# A minibinder against the ferredoxin subunit of benzene 1,2-dioxygenase

The binder covered a surface built mostly from loops on its target, the bacterial ferredoxin subunit of the benzene 1,2-dioxygenase system. Along these loops, a largely nonpolar stretch ran between two arginines.

Target sequence: MAERWIAVASPRDIPPGTARVVQAGGRSLAVCNVDGQFFAVQNLCTHDGGPLGEGVLFGYAIECPRHGARFDVRTGAVLALPAVRPIQTFKTRIQGDKIEVALPD

Starting binder, a three-helix design of 85 residues: MSPVMKELKKIFIDYFEKAVKLTRNFAKNRSKISTEDHKAGDVALFARHVKKVEAFADKHGISEEKVEAFEDKVDMEFFQKNILN

The two are predicted to dock like this:
Amino acid sequence: MAERWIAVASPRDIPPGTARVVQAGGRSLAVCNVDGQFFAVQNLCTHDGGPLGEGVLFGYAIECPRHGARFDVRTGAVLALPAVRPIQTFKTRIQGDKIEVALPD
Amino acid sequence: MSPVMKELKKIFIDYFEKAVKLTRNFAKNRSKISTEDHKAGDVALFARHVKKVEAFADKHGISEEKVEAFEDKVDMEFFQKNILN
Repeated sequence: MAERWIAVASPRDIPPGTARVVQAGGRSLAVCNVDGQFFAVQNLCTHDGGPLGEGVLFGYAIECPRHGARFDVRTGAVLALPAVRPIQTFKTRIQGDKIEVALPD
Repeated sequence: MSPVMKELKKIFIDYFEKAVKLTRNFAKNRSKISTEDHKAGDVALFARHVKKVEAFADKHGISEEKVEAFEDKVDMEFFQKNILN
């Protein structure tokens, strides 16, 4: 499947230990900064569609603000109920002063 | 509900039960089960589920949109019955 890289933010716009909601390629994404490493995941909790990018980031775990489902941002794996299904993750890279996310074309 | 959709619901429920059990076991055994092992198992279980659902949907001509909407509905029903077990 072809992928394209879309610039979504500058690294300085997303402090370590935080996540930011961005819009790219018709998708809402949460871009998470874990100690200077950036991870991109879908902005929708698989439990109820809650906005993950508005949640709290604890190391590699993002917690949905609605019912406290937790996910690993590296793989999308479920870490805590009530979510059952993993979330989608996307490749990231730093290109110049931008964070880019690989999205299906 | 049609017999085809009842069967699809059973496929979803079977996966949901296994996934909840996996996550509860992780929460209960954090000293014995690393996050690395848990996340690998969770992703693998989901990958098997996706393959099964895709094969079923292809066999019966069920659109991706209908499958996703129905799975979301069944997920919420499952949560309401089982979340605090």

All structures and outcomes were computed, and none was checked by experiment. Each round edited the best design so far, called the incumbent, and was compared with it.

## Round 1: Asp42Ala and Phe46Trp

The Asp42Ala and Phe46Trp substitutions greatly enhanced predicted affinity, and both were carried forward. On helix 2, Ala42 gave up a hydrogen bond to the target's Val78 backbone, while Trp46 kept the packing against target Arg85 and Pro86. Binder Tyr15 gained a hydrogen bond to the target's Val84 backbone. The broader ring may have covered the proline better, though neither edit was tested alone.

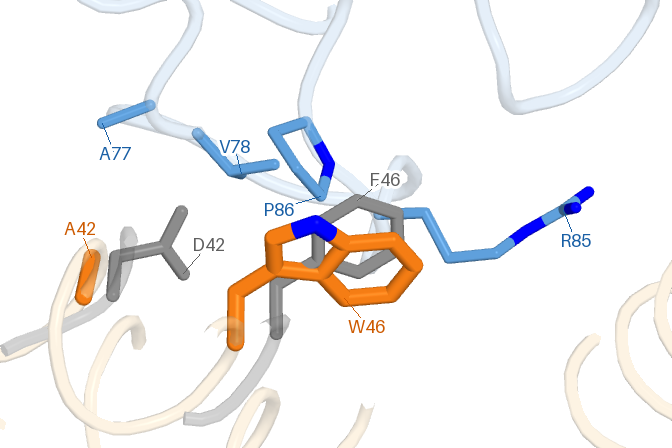
Phe46Trp and Asp42Ala, with old side chains gray, new ones orange, and target Ala77, Val78, Arg85 and Pro86 blue. The close-ups each come from a single predicted structure, whose polar contacts are dashed; the text goes by what most predictions agree on, which may be fewer bonds.

## Round 2: Asp75Glu and Phe79Val

The outcome of Asp75Glu with Phe79Val was a complex of about the same predicted stability, so the incumbent stayed. On helix 3, Glu75 preserved the salt bridge to target Arg85. Position 79 moved from target His47 and Pro82 to Val84, and binder Ile83 and Leu84 gained packing on target Leu81 and Pro82, perhaps in compensation.

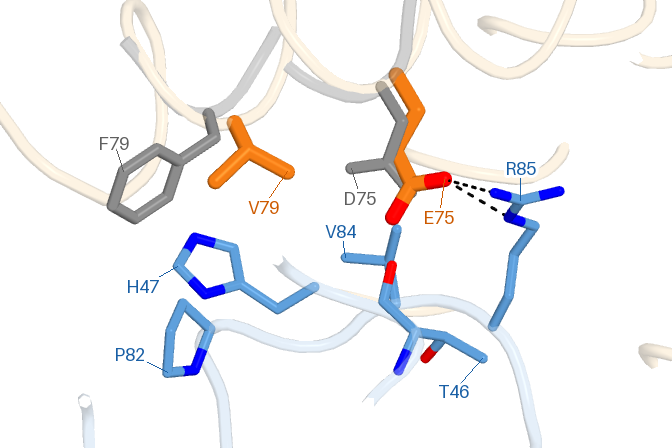
Asp75Glu and Phe79Val near target His47, Pro82, Val84 and Arg85.

## Round 3: His38Asn and Asp75Tyr

With His38Asn and Asp75Tyr, the modelled association seemed to deteriorate sharply. The variant could not be placed reliably. In the incumbent, His38 on helix 2 hydrogen-bonded to the target's Val78 backbone and Asp75 paired with target Arg85, so disturbing either could have been responsible.

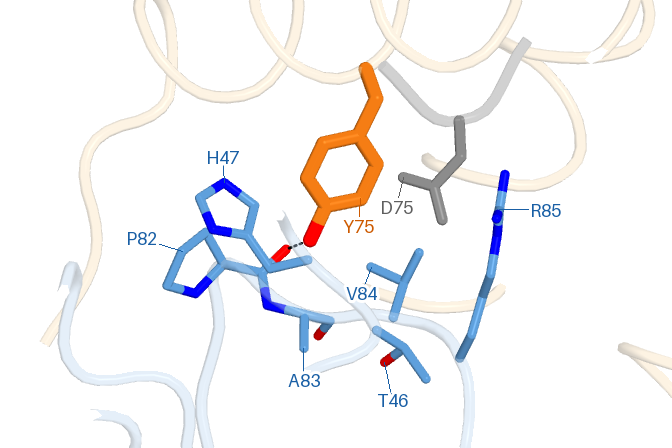
Asp75Tyr near target His47, Val84 and Arg85.

## Round 4: Glu36Tyr and Val43Met

Consider Glu36Tyr with Val43Met, which tended to leave predicted binding alone and was not kept. On helix 2, Tyr36 lost the salt bridge to target Arg74, while position 43 traded target Thr75 for Ala77 and Pro86. Either the bridge mattered little or the longer methionine offset its loss.

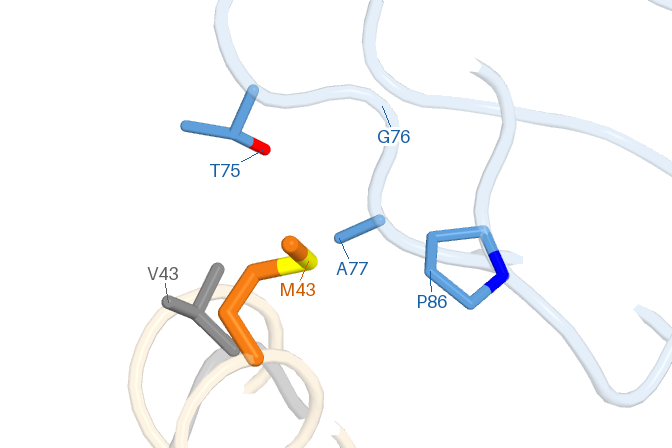
Val43Met near target Thr75, Ala77 and Pro86.

## Round 5: Tyr15Asp and Phe79Tyr

The Tyr15Asp and Phe79Tyr substitutions reduced predicted affinity. On helix 1, the short Asp15 lost both the packing and the backbone hydrogen bond with target Val84. Tyr79 still lay against target His47 and Pro82, making position 15 the likelier cause.

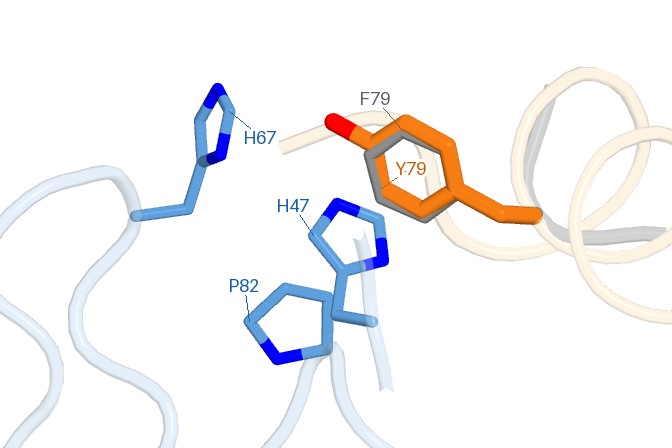
Phe79Tyr near target His47, His67 and Pro82.

## Round 6: Phe16Tyr and Lys39His

The outcome of Phe16Tyr with Lys39His was a strongly destabilized complex in the prediction. Tyr16 on helix 1 kept contact with target Val84 but lost Arg85. Position 39 on helix 2 shifted from target Thr75 to target Asp72, and binder Glu36 lost its bridge to target Arg74. The effects of the two edits could not be separated.

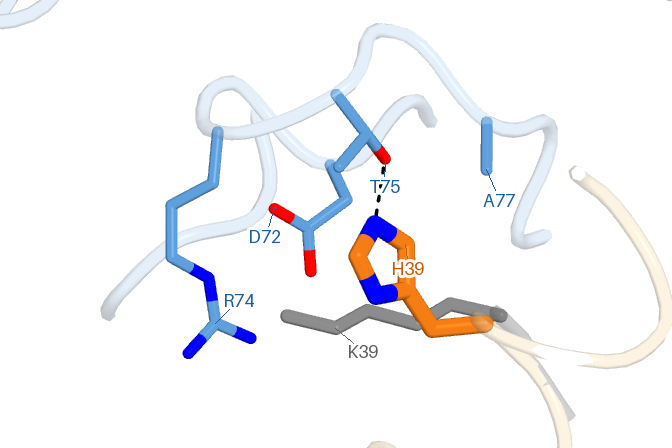
Lys39His near target Asp72, Arg74 and Thr75.

## Round 7: Asp75Leu and Met76Phe

With Asp75Leu and Met76Phe, the computed association seemed to deteriorate. Leu75 touched target Val84 and Arg85 but had no charge to sustain the salt bridge, and Phe76 lost methionine's contact with target His47. Binder Phe16 and Glu71 also came away from target Arg85, suggesting a wider loosening.

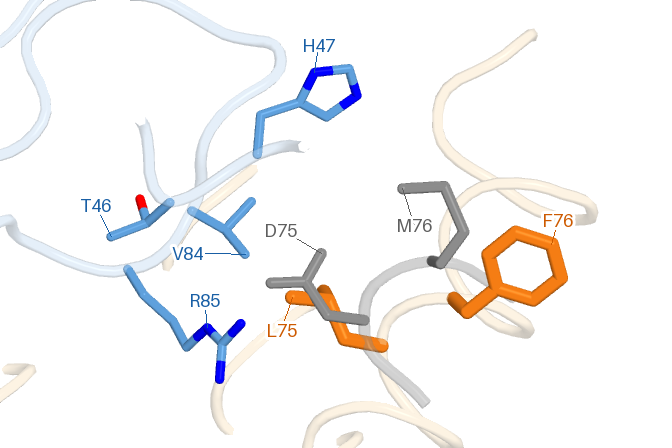
Asp75Leu and Met76Phe near target His47, Val84 and Arg85.

## Round 8: Phe16Trp and Asp75Leu

Consider Phe16Trp with Asp75Leu, which tended to worsen predicted binding severely. No dependable binding geometry emerged. Leucine again removed an acidic partner of target Arg85, and tryptophan may have been too bulky where Phe16 had rested on target Val84 and Arg85.

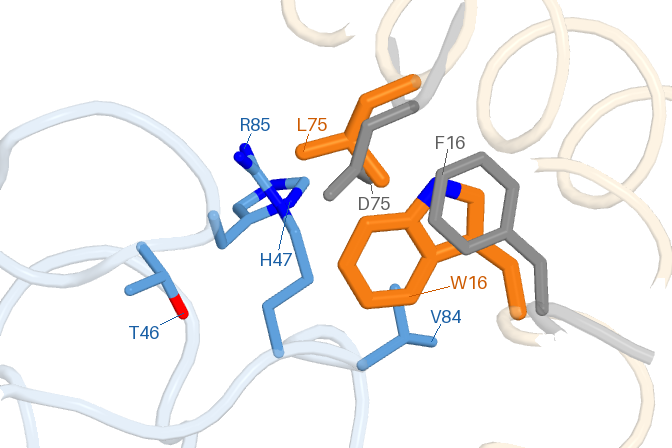
Phe16Trp and Asp75Leu overlaid on the incumbent's pose, near target Val84 and Arg85.

## Round 9: Val20Tyr and His38Trp

The Val20Tyr and His38Trp substitutions greatly reduced expected affinity. Val20 on helix 1 had touched target Leu81, and His38 had engaged target Val78 and Leu79. Larger rings plausibly crowded this loop, although the variant's placement was too uncertain to tell.

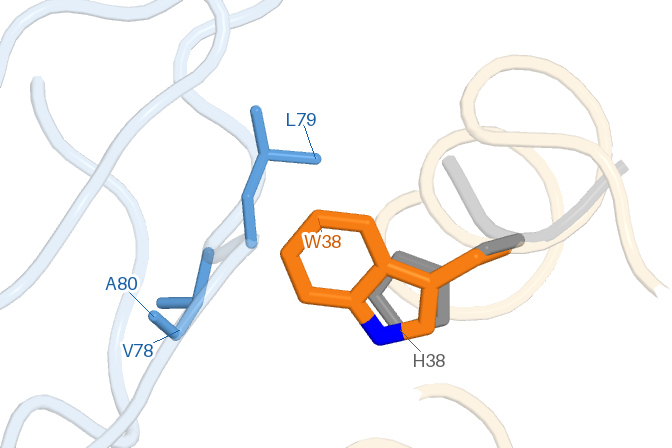
His38Trp overlaid on the incumbent's pose, near target Val78, Leu79 and Ala80.

## Round 10: Trp46Leu

The outcome of Trp46Leu was a large loss of predicted complex stability. The binder no longer docked convincingly. Because this edit came alone, it suggested that target Arg85 and Pro86 needed a broad aromatic face, which phenylalanine and tryptophan offered and leucine lacked.

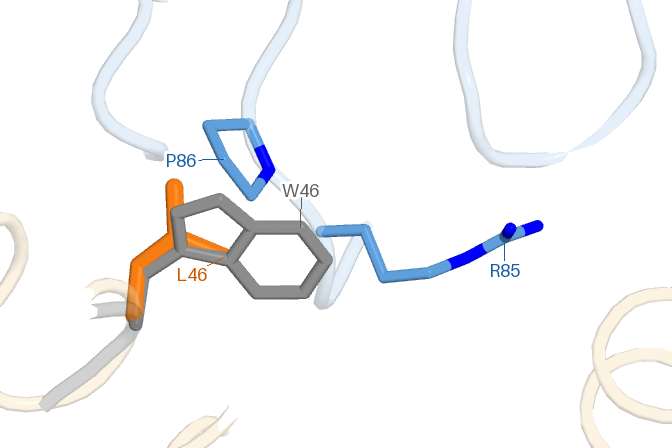
Trp46Leu overlaid on the incumbent's pose, near target Arg85 and Pro86.

## Round 11: Ala19Leu and Phe79Val

With Ala19Leu and Phe79Val, the modelled association seemed to improve greatly, and both entered the incumbent. On helix 1, Ala19 had touched only target Val84, whereas leucine also reached Val78, probably filling nonpolar space between them. Val79 brought the same repacking seen in round 2. Since that round had been neutral, Leu19 was the likelier contributor, though it was never isolated.

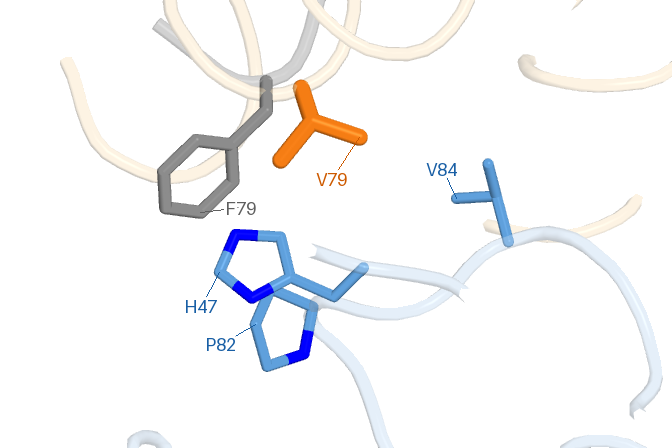
Phe79Val near target His47, Pro82 and Val84.

## Round 12: Lys39Thr and Asp75Glu

Consider Lys39Thr with Asp75Glu, which tended to leave computed binding unchanged and was not kept. Threonine removed a positive charge near target Arg74 and exchanged target Thr75 for Ala77. Glu75 retained the bridge to target Arg85, but binder Phe16 and Glu71 lost their packing there, possibly cancelling any benefit.

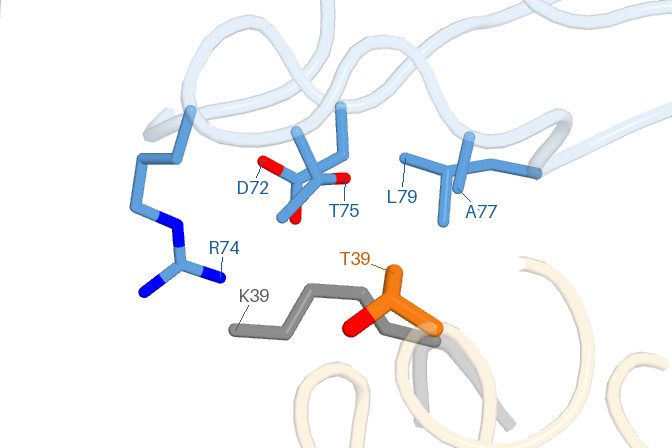
Lys39Thr near target Asp72, Arg74, Thr75 and Ala77.

## Round 13: Lys39Ile

The Lys39Ile substitution enhanced predicted affinity and was carried forward. Isoleucine kept lysine's contacts with target Asp72 and Thr75, added target Leu79, and removed the like charge beside target Arg74. Variants with histidine or threonine had also shed that charge without improving, so the added nonpolar packing probably mattered.

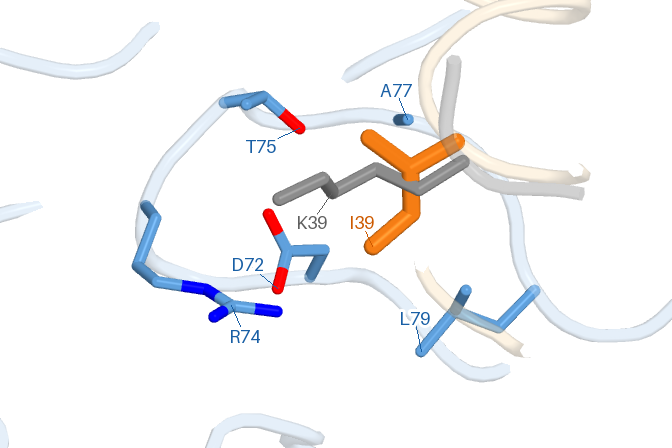
Lys39Ile near target Asp72, Arg74, Thr75 and Leu79.

## Round 14: Leu19Arg and Asp75Ala

The outcome of Leu19Arg with Asp75Ala was a much less stable modelled complex. Its geometry was unreliable, but arginine presumably brought a charge between target Val78 and Val84, while alanine could not pair with target Arg85.

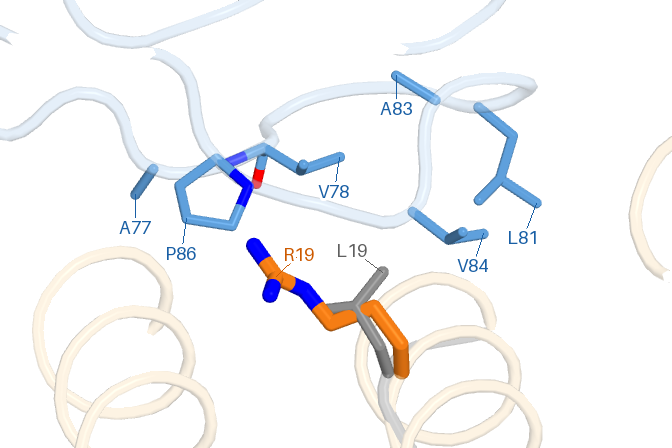
Leu19Arg overlaid on the incumbent's pose, near target Val78, Leu81 and Val84.

## Round 15: Asp75Gly and Val79Tyr

With Asp75Gly and Val79Tyr, the predicted association seemed to deteriorate. Glycine lost the bridge to target Arg85 and may have loosened helix 3. Tyr79 left target Val84 for His47, and binder Ile83 and Leu84 lost their respective contacts with target Leu81 and Pro82.

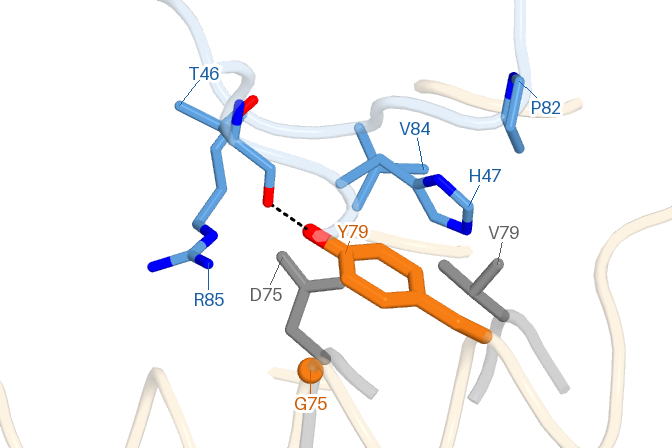
Val79Tyr and Asp75Gly near target His47, Pro82, Val84 and Arg85.

## Round 16: Leu19Lys and Val79Ser

Consider Leu19Lys with Val79Ser, which tended to worsen expected binding drastically. No trustworthy arrangement was found. Both original side chains had lain against target Val84, and charged or polar replacements probably suited that greasy surface poorly.

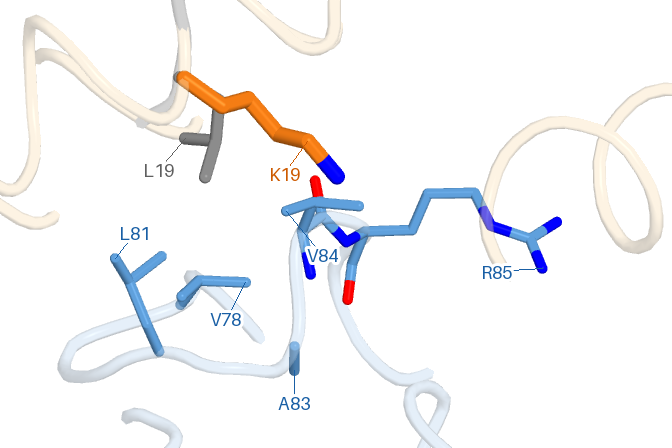
Leu19Lys overlaid on the incumbent's pose, near target Val78, Leu81 and Val84.

## Round 17: Phe70His

The Phe70His substitution was roughly neutral for predicted affinity, and the incumbent stayed. Neither side chain at this helix 3 position made lasting contact with the target, which probably explained the tolerance.

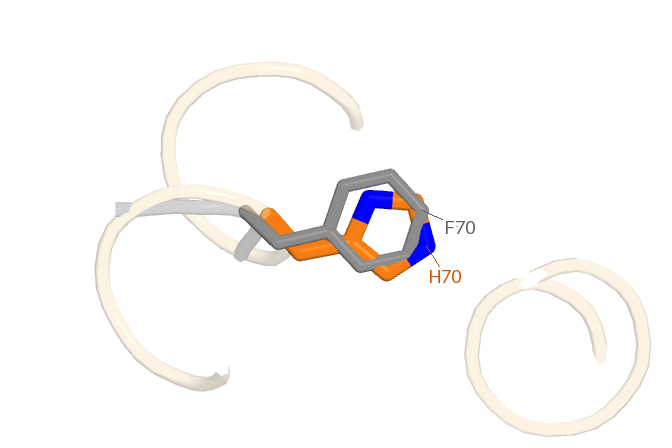
Phe70His, with no target residue close enough to draw.

## Round 18: Asp72Ala

The outcome of Asp72Ala in the binder was essentially unchanged predicted stability, and the edit was not kept. Helix 3 lost a salt bridge to target Arg85, while binder Arg24 regained contact with target Leu81. That bridge appeared dispensable, perhaps because binder Asp75 still served the same arginine.

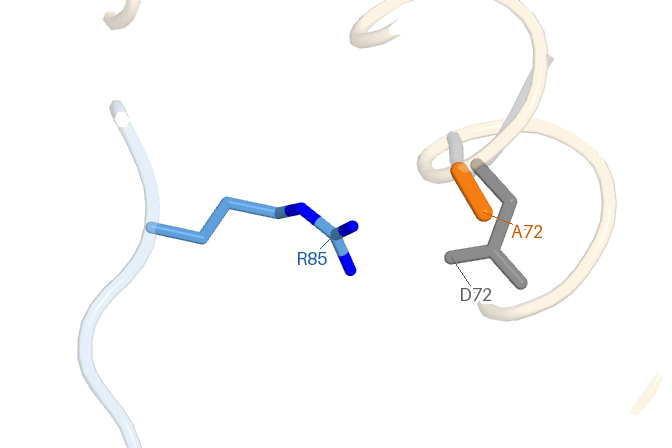
Binder Asp72Ala near target Arg85.

## What the target wanted from a binder

The best design came from round 13 and carried Ala19Leu, Lys39Ile, Asp42Ala, Phe46Trp and Phe79Val. Its predicted interface was confidently placed and ranked far above that of the start.

Final sequence: MSPVMKELKKIFIDYFEKLVKLTRNFAKNRSKISTEDHIAGAVALWARHVKKVEAFADKHGISEEKVEAFEDKVDMEFVQKNILN

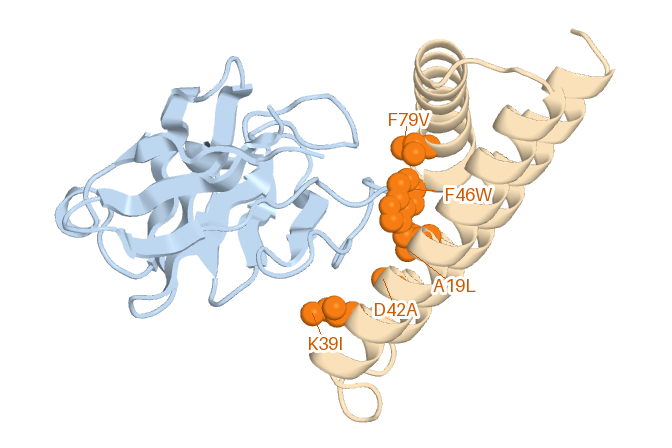
The final complex, with the target pale blue, the binder pale orange and side chains that differ from the start as orange spheres.

The predictions favored nonpolar cover for the target's loop from Val78 to Pro86. Single edits supported tryptophan over leucine at binder position 46 and isoleucine over lysine at 39. Paired edits pointed, less firmly, to leucine at 19 and an acid at 75 facing target Arg85, and to keeping binder Tyr15, Phe16, Val20 and His38. Binder positions 70 and 72 tolerated the changes tried, and valine was acceptable at 79.

The predictions disfavored losing the aromatic ring at binder position 46. They also went against every variant with a charge at 19, no acid at 75, or a larger aromatic side chain at 16, 20 or 38.